Student: The starting design is a 91-residue minibinder: SRKANFTIFVLFGPILAAELLGQYDPNDVAQLRRELRNLQREFRDFERQAEEILEEVDSPRQRRQLERSFEEVRESYEEAIEAVEELIRRN

Its target is FanG from Escherichia coli: QGATKSVQVPIRTEVKIPTCQLEIDSSIDFSFVKIEDIISSRATSKEANLNFRCDAHVDNVRIMFVPGSNRTSSDKRVMHSGTTGLGYSLQWSRASSGYSDIGFNTQYQWSDSDAYQNLLSGKLRLKPVSFPGESLSKEGKVSSTINIEVTYD

How does the binder sit?

Tutor: All structures and outcomes here are computational predictions, not measurements. The binder's first strand lies between target strands, forming backbone hydrogen bonds with Ser26 to Phe30 on one side and Val142 to Tyr152 on the other. Its Ile8, Val10 and Phe12 face a largely hydrophobic groove. The binder's helices flank this strand and add polar contacts, including salt bridges to target Lys138 and Glu139.

Student: What happens with asparagine in place of Gln49?

Tutor: It underperforms in silico. Gln49, in the binder's second helix, hydrogen-bonds to the backbone of target Val142. The shorter asparagine may lack the reach, but this design cannot be placed reliably enough to tell. The start remains the parent sequence, the best so far and the basis for the next comparison.

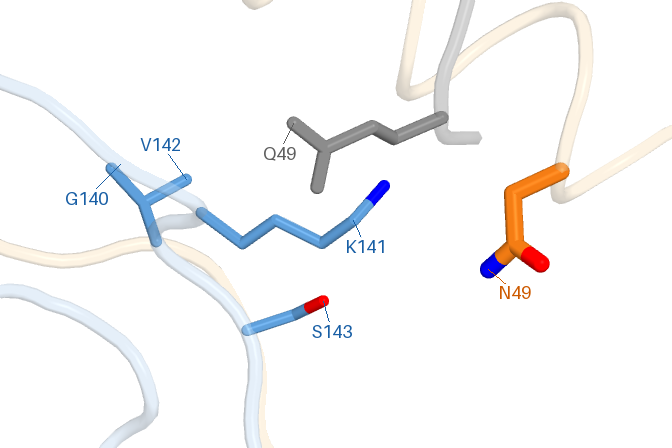
Asparagine (new side chain, orange) in place of Gln49 (old, gray), with target Val142 and Ser143 (blue). The close-ups each come from a single predicted structure, whose polar contacts are dashed; the description keeps to bonds found in a majority of the models.

Student: And arginine in place of Asn38, with asparagine in place of Glu72?

Tutor: This design is superior by the score, and both substitutions are kept. Glu72, in the binder's third helix, sits near the likewise negative target Asp29, whereas asparagine hydrogen-bonds to it. In the second helix, Arg38 reaches target Glu139, where Asn38 has no lasting partner. Better charge matching is a plausible reason, though neither substitution is tested alone.

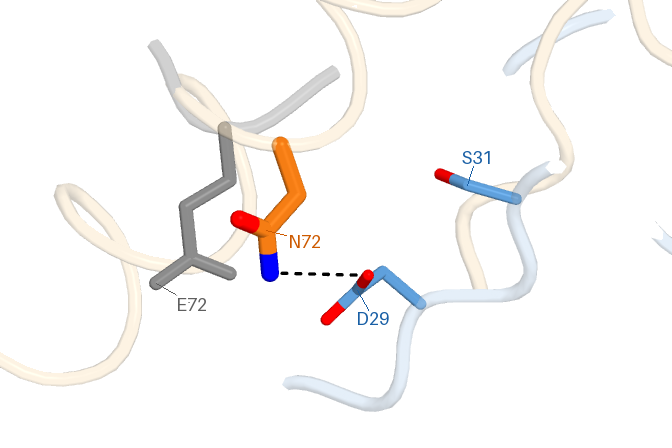
Asparagine in place of Glu72, with target Asp29 and Ser31.

Student: What about tryptophan in place of Glu19?

Tutor: It is predicted to be neutral and is not kept. This first-helix position still touches target Ile35, and the large ring also reaches target Lys138, without evident benefit.

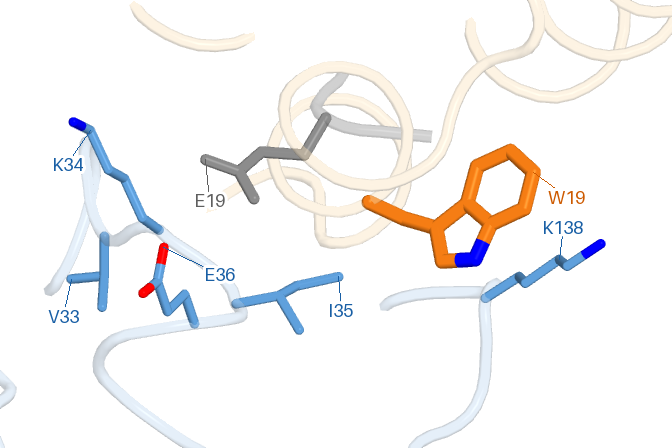
Tryptophan in place of Glu19, with target Lys34, Ile35 and Lys138.

Student: How about glutamate in place of Arg2, with alanine in place of Val10?

Tutor: The pair is far inferior by the score. In the parent sequence, Arg2 lies against target Ile17 and Tyr152 at the strand's beginning, while Val10 nestles among target Phe30, Tyr88, Leu126 and Ile146. The new design has no dependable placement. Alanine may leave that pocket underfilled, but the charge reversal could also contribute.

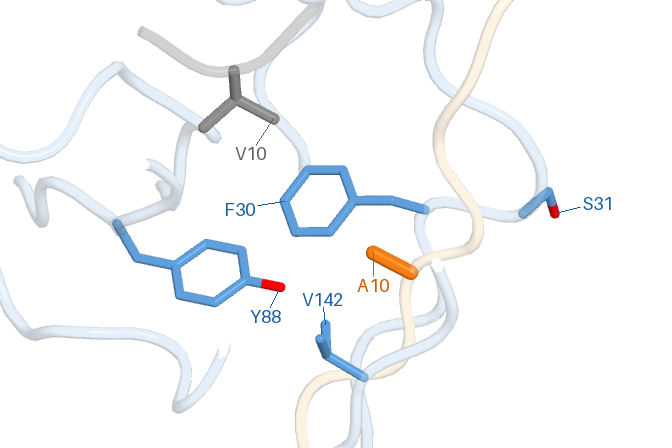
Alanine in place of Val10, the old binder overlaid on the new pose, with target Phe30 and Tyr88.

Student: And alanine in place of both Val10 and Ile15?

Tutor: That also underperforms greatly in silico, and its position on the target is again uncertain. Ile15, in the binder's loop after the strand, only grazes target Val33. Suspicion therefore falls on losing Val10's hydrophobic bulk, a change shared with the previous design, though never isolated.

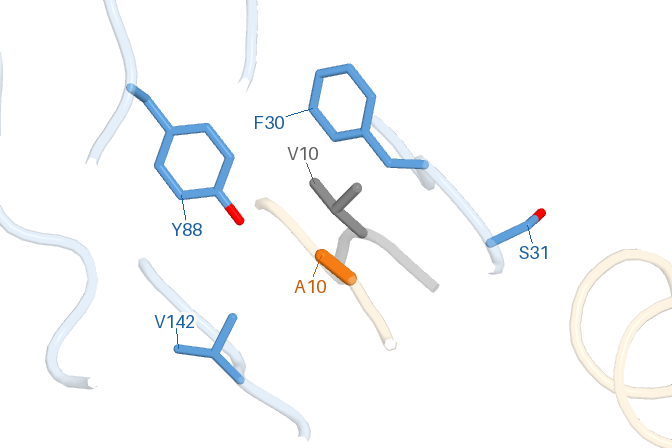
Alanine in place of Val10, with target Phe30, Tyr88 and Val142, the old binder superimposed on the new pose.

Student: What does glutamate in place of Phe6 do?

Tutor: It is predicted to be beneficial and joins the parent sequence. This strand position keeps its backbone bond to target Ile148 and its contact with target Leu22, and now meets target Ile24 too. Binder Arg61 also gains a hydrogen bond to Ile24's backbone. Perhaps glutamate's flexible stem fits beside these aliphatic residues more easily than a rigid ring.

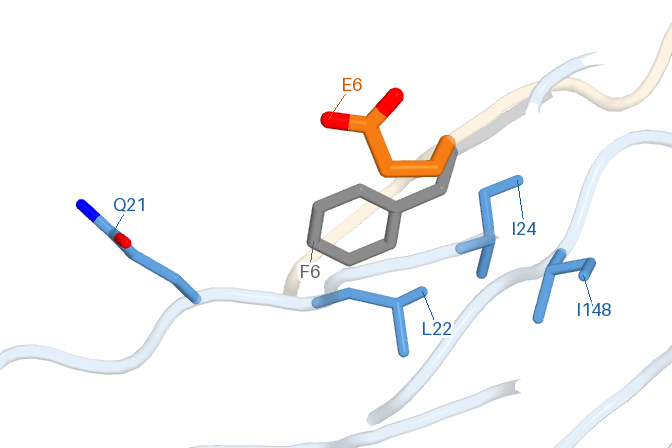
Glutamate in place of Phe6, with target Leu22, Ile24 and Ile148.

Student: And tryptophan in place of Arg2?

Tutor: The design is level by the score, so arginine stays. Tryptophan preserves the backbone pairing with target Tyr152 and spreads onto target Lys5, Val7 and Pro18. Meanwhile, binder Gln49 and Arg61 lose their hydrogen bonds to the target, possibly offsetting the added packing.

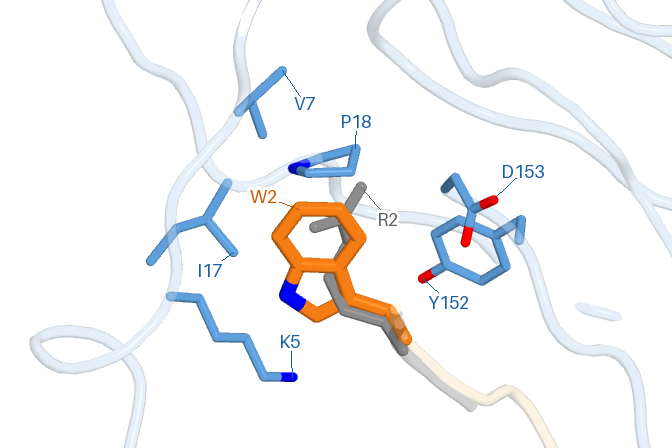
Tryptophan in place of Arg2, with target Lys5, Val7, Pro18 and Tyr152.

Student: What about leucine in place of Ile15, with asparagine in place of Gln65?

Tutor: Together they are predicted to be strongly deleterious. Leucine settles against target Phe30, Ser31 and Phe32, while nearby binder Gly13 loses its backbone bond to Phe30. In the third helix, Gln65 engages target Asp25, Ser26 and Ser27, but the shorter asparagine retains only Ser26. Either a displaced loop or a thinner polar network could be responsible.

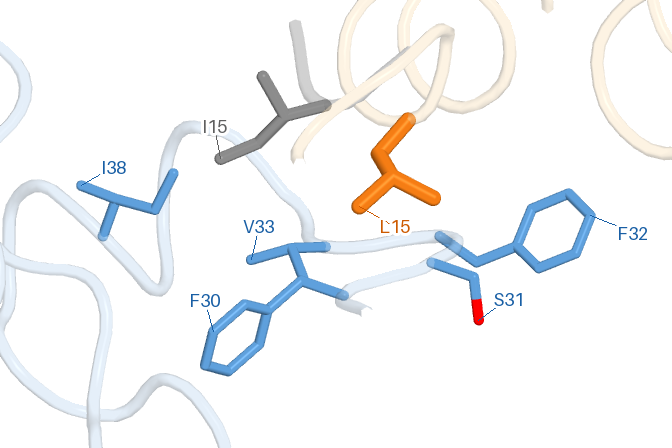
Leucine in place of Ile15, with target Phe30, Ser31 and Phe32.

Student: And proline in place of Glu19?

Tutor: It performs about equally in silico and is set aside. Proline gives up glutamate's contacts with target Lys34 and Ile35, but binder Ala17 takes them over, which may compensate. Proline is also generally easier to accommodate near a helix's beginning than in its middle.

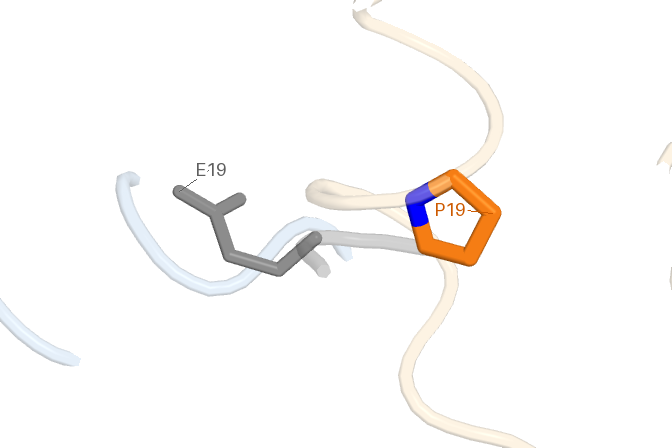
Proline in place of Glu19, with the old binder overlaid on the new pose.

Student: How does tyrosine in place of Arg2 fare?

Tutor: It is predicted to be neutral, leaving the parent sequence unchanged. The ring rests on target Ile17 and Tyr152, and arginine's hydrogen bond to target Asp153 disappears. The backbone pairing with Tyr152 survives and may matter more than the side chain.

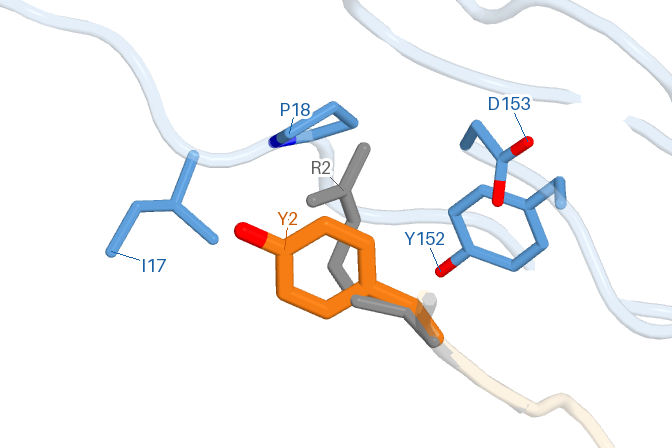
Tyrosine in place of Arg2, with target Ile17, Tyr152 and Asp153.

Student: What about glutamate in place of both Gly22 and Gln49?

Tutor: This slightly outperforms the parent sequence in silico, and both carry forward. Glu49 hydrogen-bonds to target Ser143 instead of Val142, and binder Arg38 gains contacts with target Lys138 and Glu139. Unlike asparagine, glutamate preserves glutamine's length. Binder position 22 has no consistent target contact before or after, though replacing glycine might steady the first helix. The small gain cannot be assigned to either substitution.

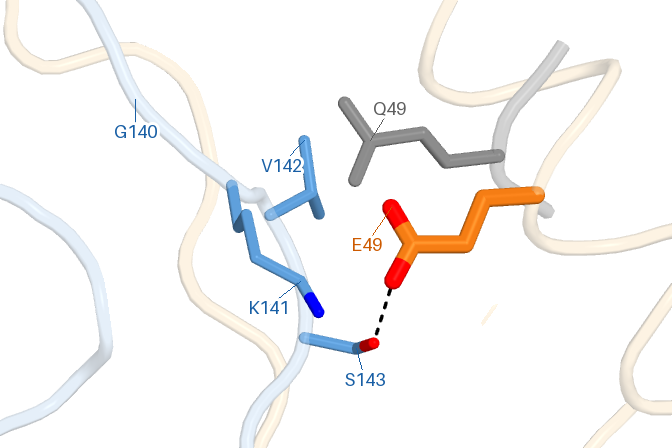
Glutamate in place of Gln49, with target Val142 and Ser143.

Student: And phenylalanine in place of Arg2?

Tutor: That design is inferior by the score. Like tyrosine, phenylalanine touches target Ile17 and Tyr152 and keeps the backbone pairing, so local contacts do not explain the drop. Farther away, binder Gln65 loses contacts with target Asp25 and Ser27, and binder Asn72 its hydrogen bond to target Asp29, which might contribute.

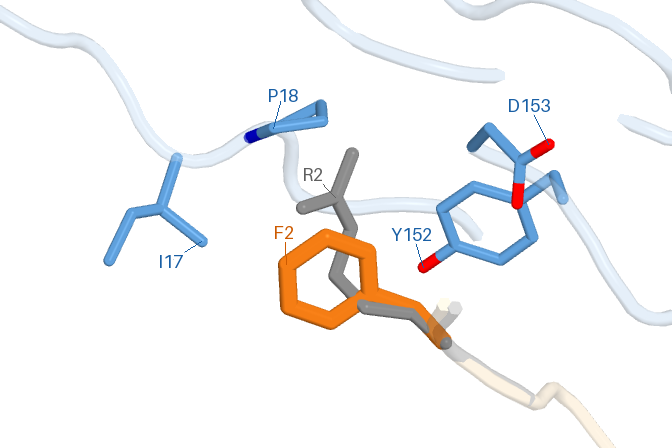
Phenylalanine in place of Arg2, with target Ile17 and Tyr152.

Student: What of histidine in place of Arg2, with leucine in place of Lys3?

Tutor: The pair is predicted to be neutral, and neither is kept. Histidine adds contact with target Ile17 while remaining paired with target Tyr152. Lys3 only brushes target Val150 to Tyr152, and leucine leans on target Glu149 instead. This end of the strand seems to gain little from extra packing.

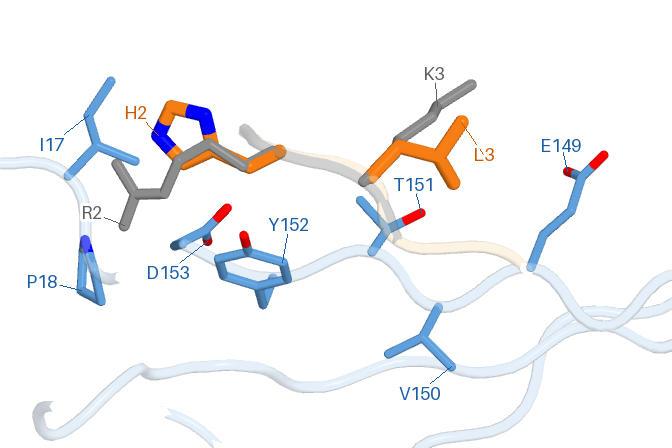
Histidine in place of Arg2 and leucine in place of Lys3, with target Ile17, Glu149 and Tyr152.

Student: And tyrosine in place of Arg2, now that the parent sequence has Glu22 and Glu49?

Tutor: Again it is about even by the score, and arginine remains. The ring meets target Ile17 and Tyr152 as before. Elsewhere, binder Leu16 gains contact with target Val33 and Lys34, while binder Phe12 loses some groove contacts, with no clear net effect.

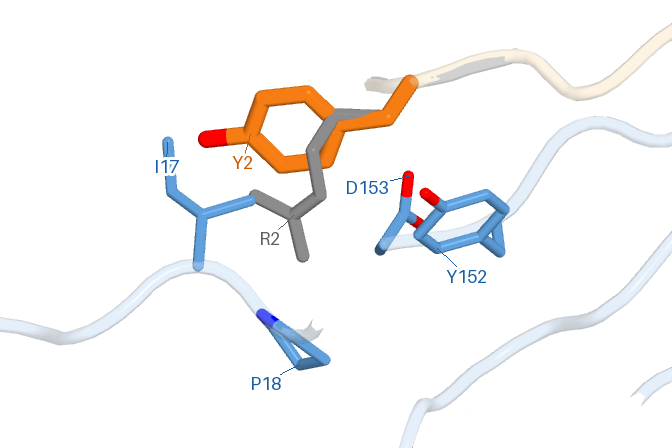
Tyrosine in place of Arg2, with target Ile17, Pro18 and Tyr152.

Student: How about methionine in place of Val10, with tyrosine in place of Ile15?

Tutor: In silico, this underperforms by a wide margin. Methionine occupies valine's pocket and extends to target Met79 and Thr145. Tyrosine stays against target Ile35 and hydrogen-bonds to the backbone of target Ser137. However, binder Gly13 loses its bond to target Phe30, and binder Ile8 and Leu11 lose contact with target Ser27 and Asp29, respectively. Extra bulk at either position may pry the strand from that edge.

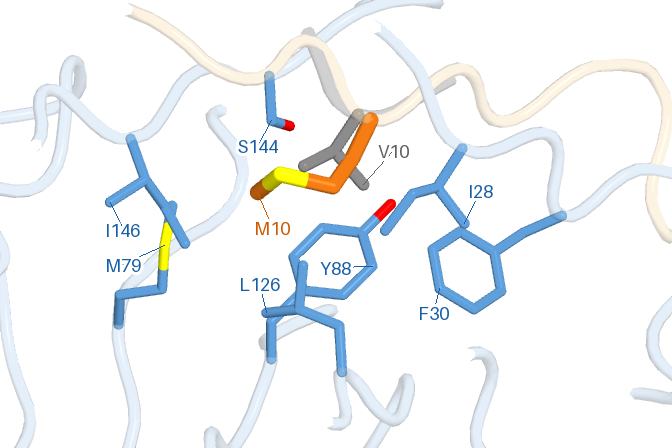
Methionine in place of Val10, with target Phe30, Met79, Tyr88 and Leu126.

Student: And phenylalanine in place of Glu6, with serine in place of Ile8?

Tutor: They are predicted to be highly deleterious, and the binder shifts. Ile8 normally fits among target Ile24, Ser27, Ile28 and Ile148, whereas serine hydrogen-bonds to target Asn147. Phe6 lies on target Asn147 and Glu149, and both positions lose their backbone pairing. Removing a hydrophobic anchor plausibly helps unseat the strand.

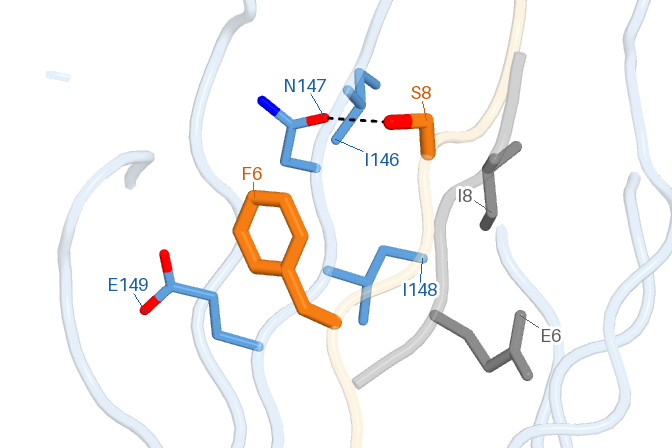
Serine in place of Ile8 and phenylalanine in place of Glu6, the old binder overlaid on the new pose, with target Ile146 to Glu149.

Student: What does phenylalanine in place of Glu6 do alone?

Tutor: It is inferior by the score, though less severely. The backbone bond to target Ile148 holds, but binder positions 6 and 8 both lose contact with target Ile24. This supports keeping glutamate, and suggests that Ser8 adds to the damage in the previous design.

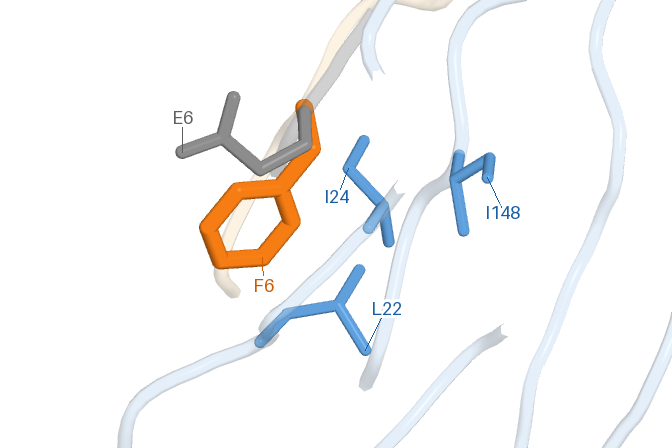
Phenylalanine in place of Glu6, with target Leu22, Ile24 and Ile148.

Student: And glycine in place of Leu16?

Tutor: It outperforms the parent sequence in silico and is kept. Leucine in this loop only skims target Ile35, and glycine makes little contact either. Just beyond it, binder Ala18 gains contact with target Phe32, and binder Glu19 with target Lys34. Glycine's backbone freedom may let the first helix settle against the target.

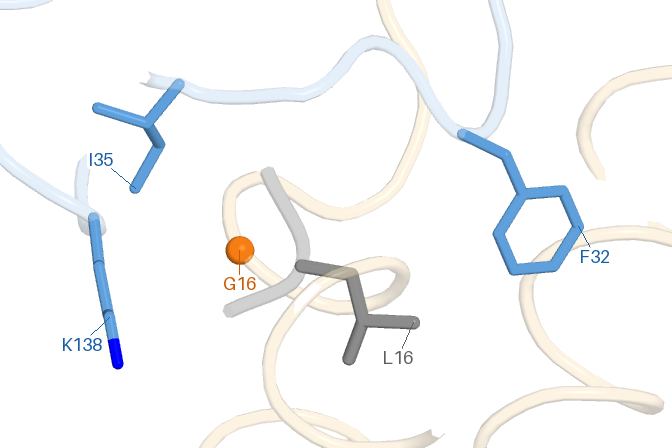
Glycine in place of Leu16, with target Phe32, Ile35 and Lys138.

Student: What about lysine in place of Phe12?

Tutor: That is predicted to be deleterious. At the strand's end, the ring sits among target Phe30, Val33, Ile38, Leu86, Tyr88 and Pro128. Lysine keeps the backbone bond to target Val142, but otherwise touches only target Thr83 and Leu86. A slender, charged side chain probably suits this broad hydrophobic pocket poorly.

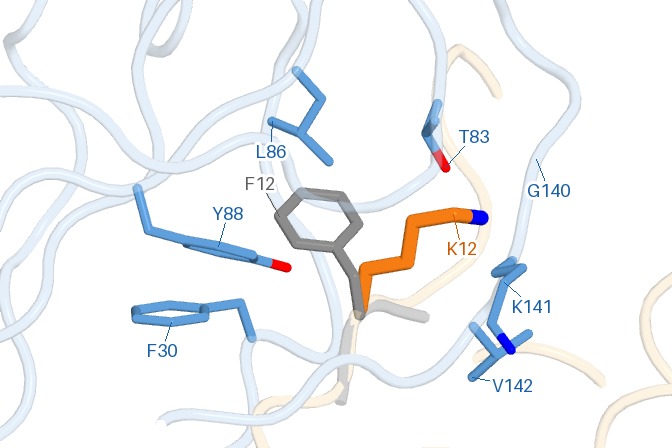
Lysine in place of Phe12, with target Phe30, Thr83, Leu86 and Val142.

Student: Which design is best overall?

Tutor: The one carrying Glu6, Gly16, Glu22, Arg38, Glu49 and Asn72. It has a confidently predicted interface and is far superior to the start by the score: SRKANETIFVLFGPIGAAELLEQYDPNDVAQLRRELRRLQREFRDFEREAEEILEEVDSPRQRRQLERSFENVRESYEEAIEAVEELIRRN

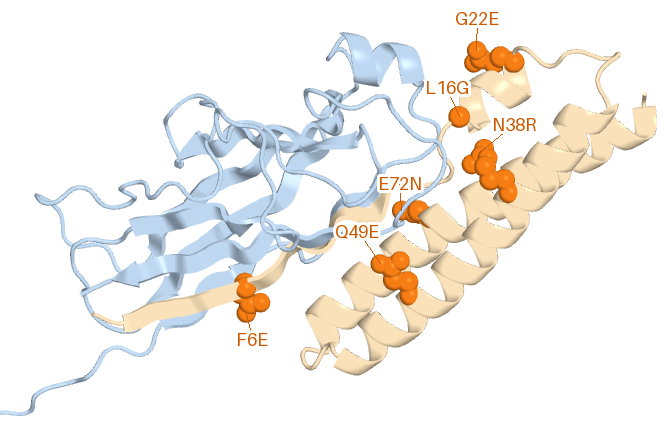
The final complex, with the target pale blue, the binder pale orange and side chains differing from the start as orange spheres.

Student: So what does this target want from a binder?

Tutor: The predictions favor a strand paired along both edges, with branched hydrophobic side chains at binder positions 8 and 10 and an aromatic ring at 12. They prefer glutamate to phenylalanine at 6, and glycine to leucine at loop position 16.

Around the strand, they favor polar partners, although these substitutions come in pairs: Asn72 beside target Asp29, Arg38 by target Glu139, Glu49 reaching target Ser143, and Glu22, which forms a salt bridge with target Lys34 in the final model.

They disfavor lysine at binder position 12, asparagine at 49, and the combinations that resize Val10, make Ile8 small and polar, replace Ile15 or shorten Gln65. Aromatic rings at 2 or 19 bring no predicted gain, so the priority is to keep the groove filled and the strand's backbone paired.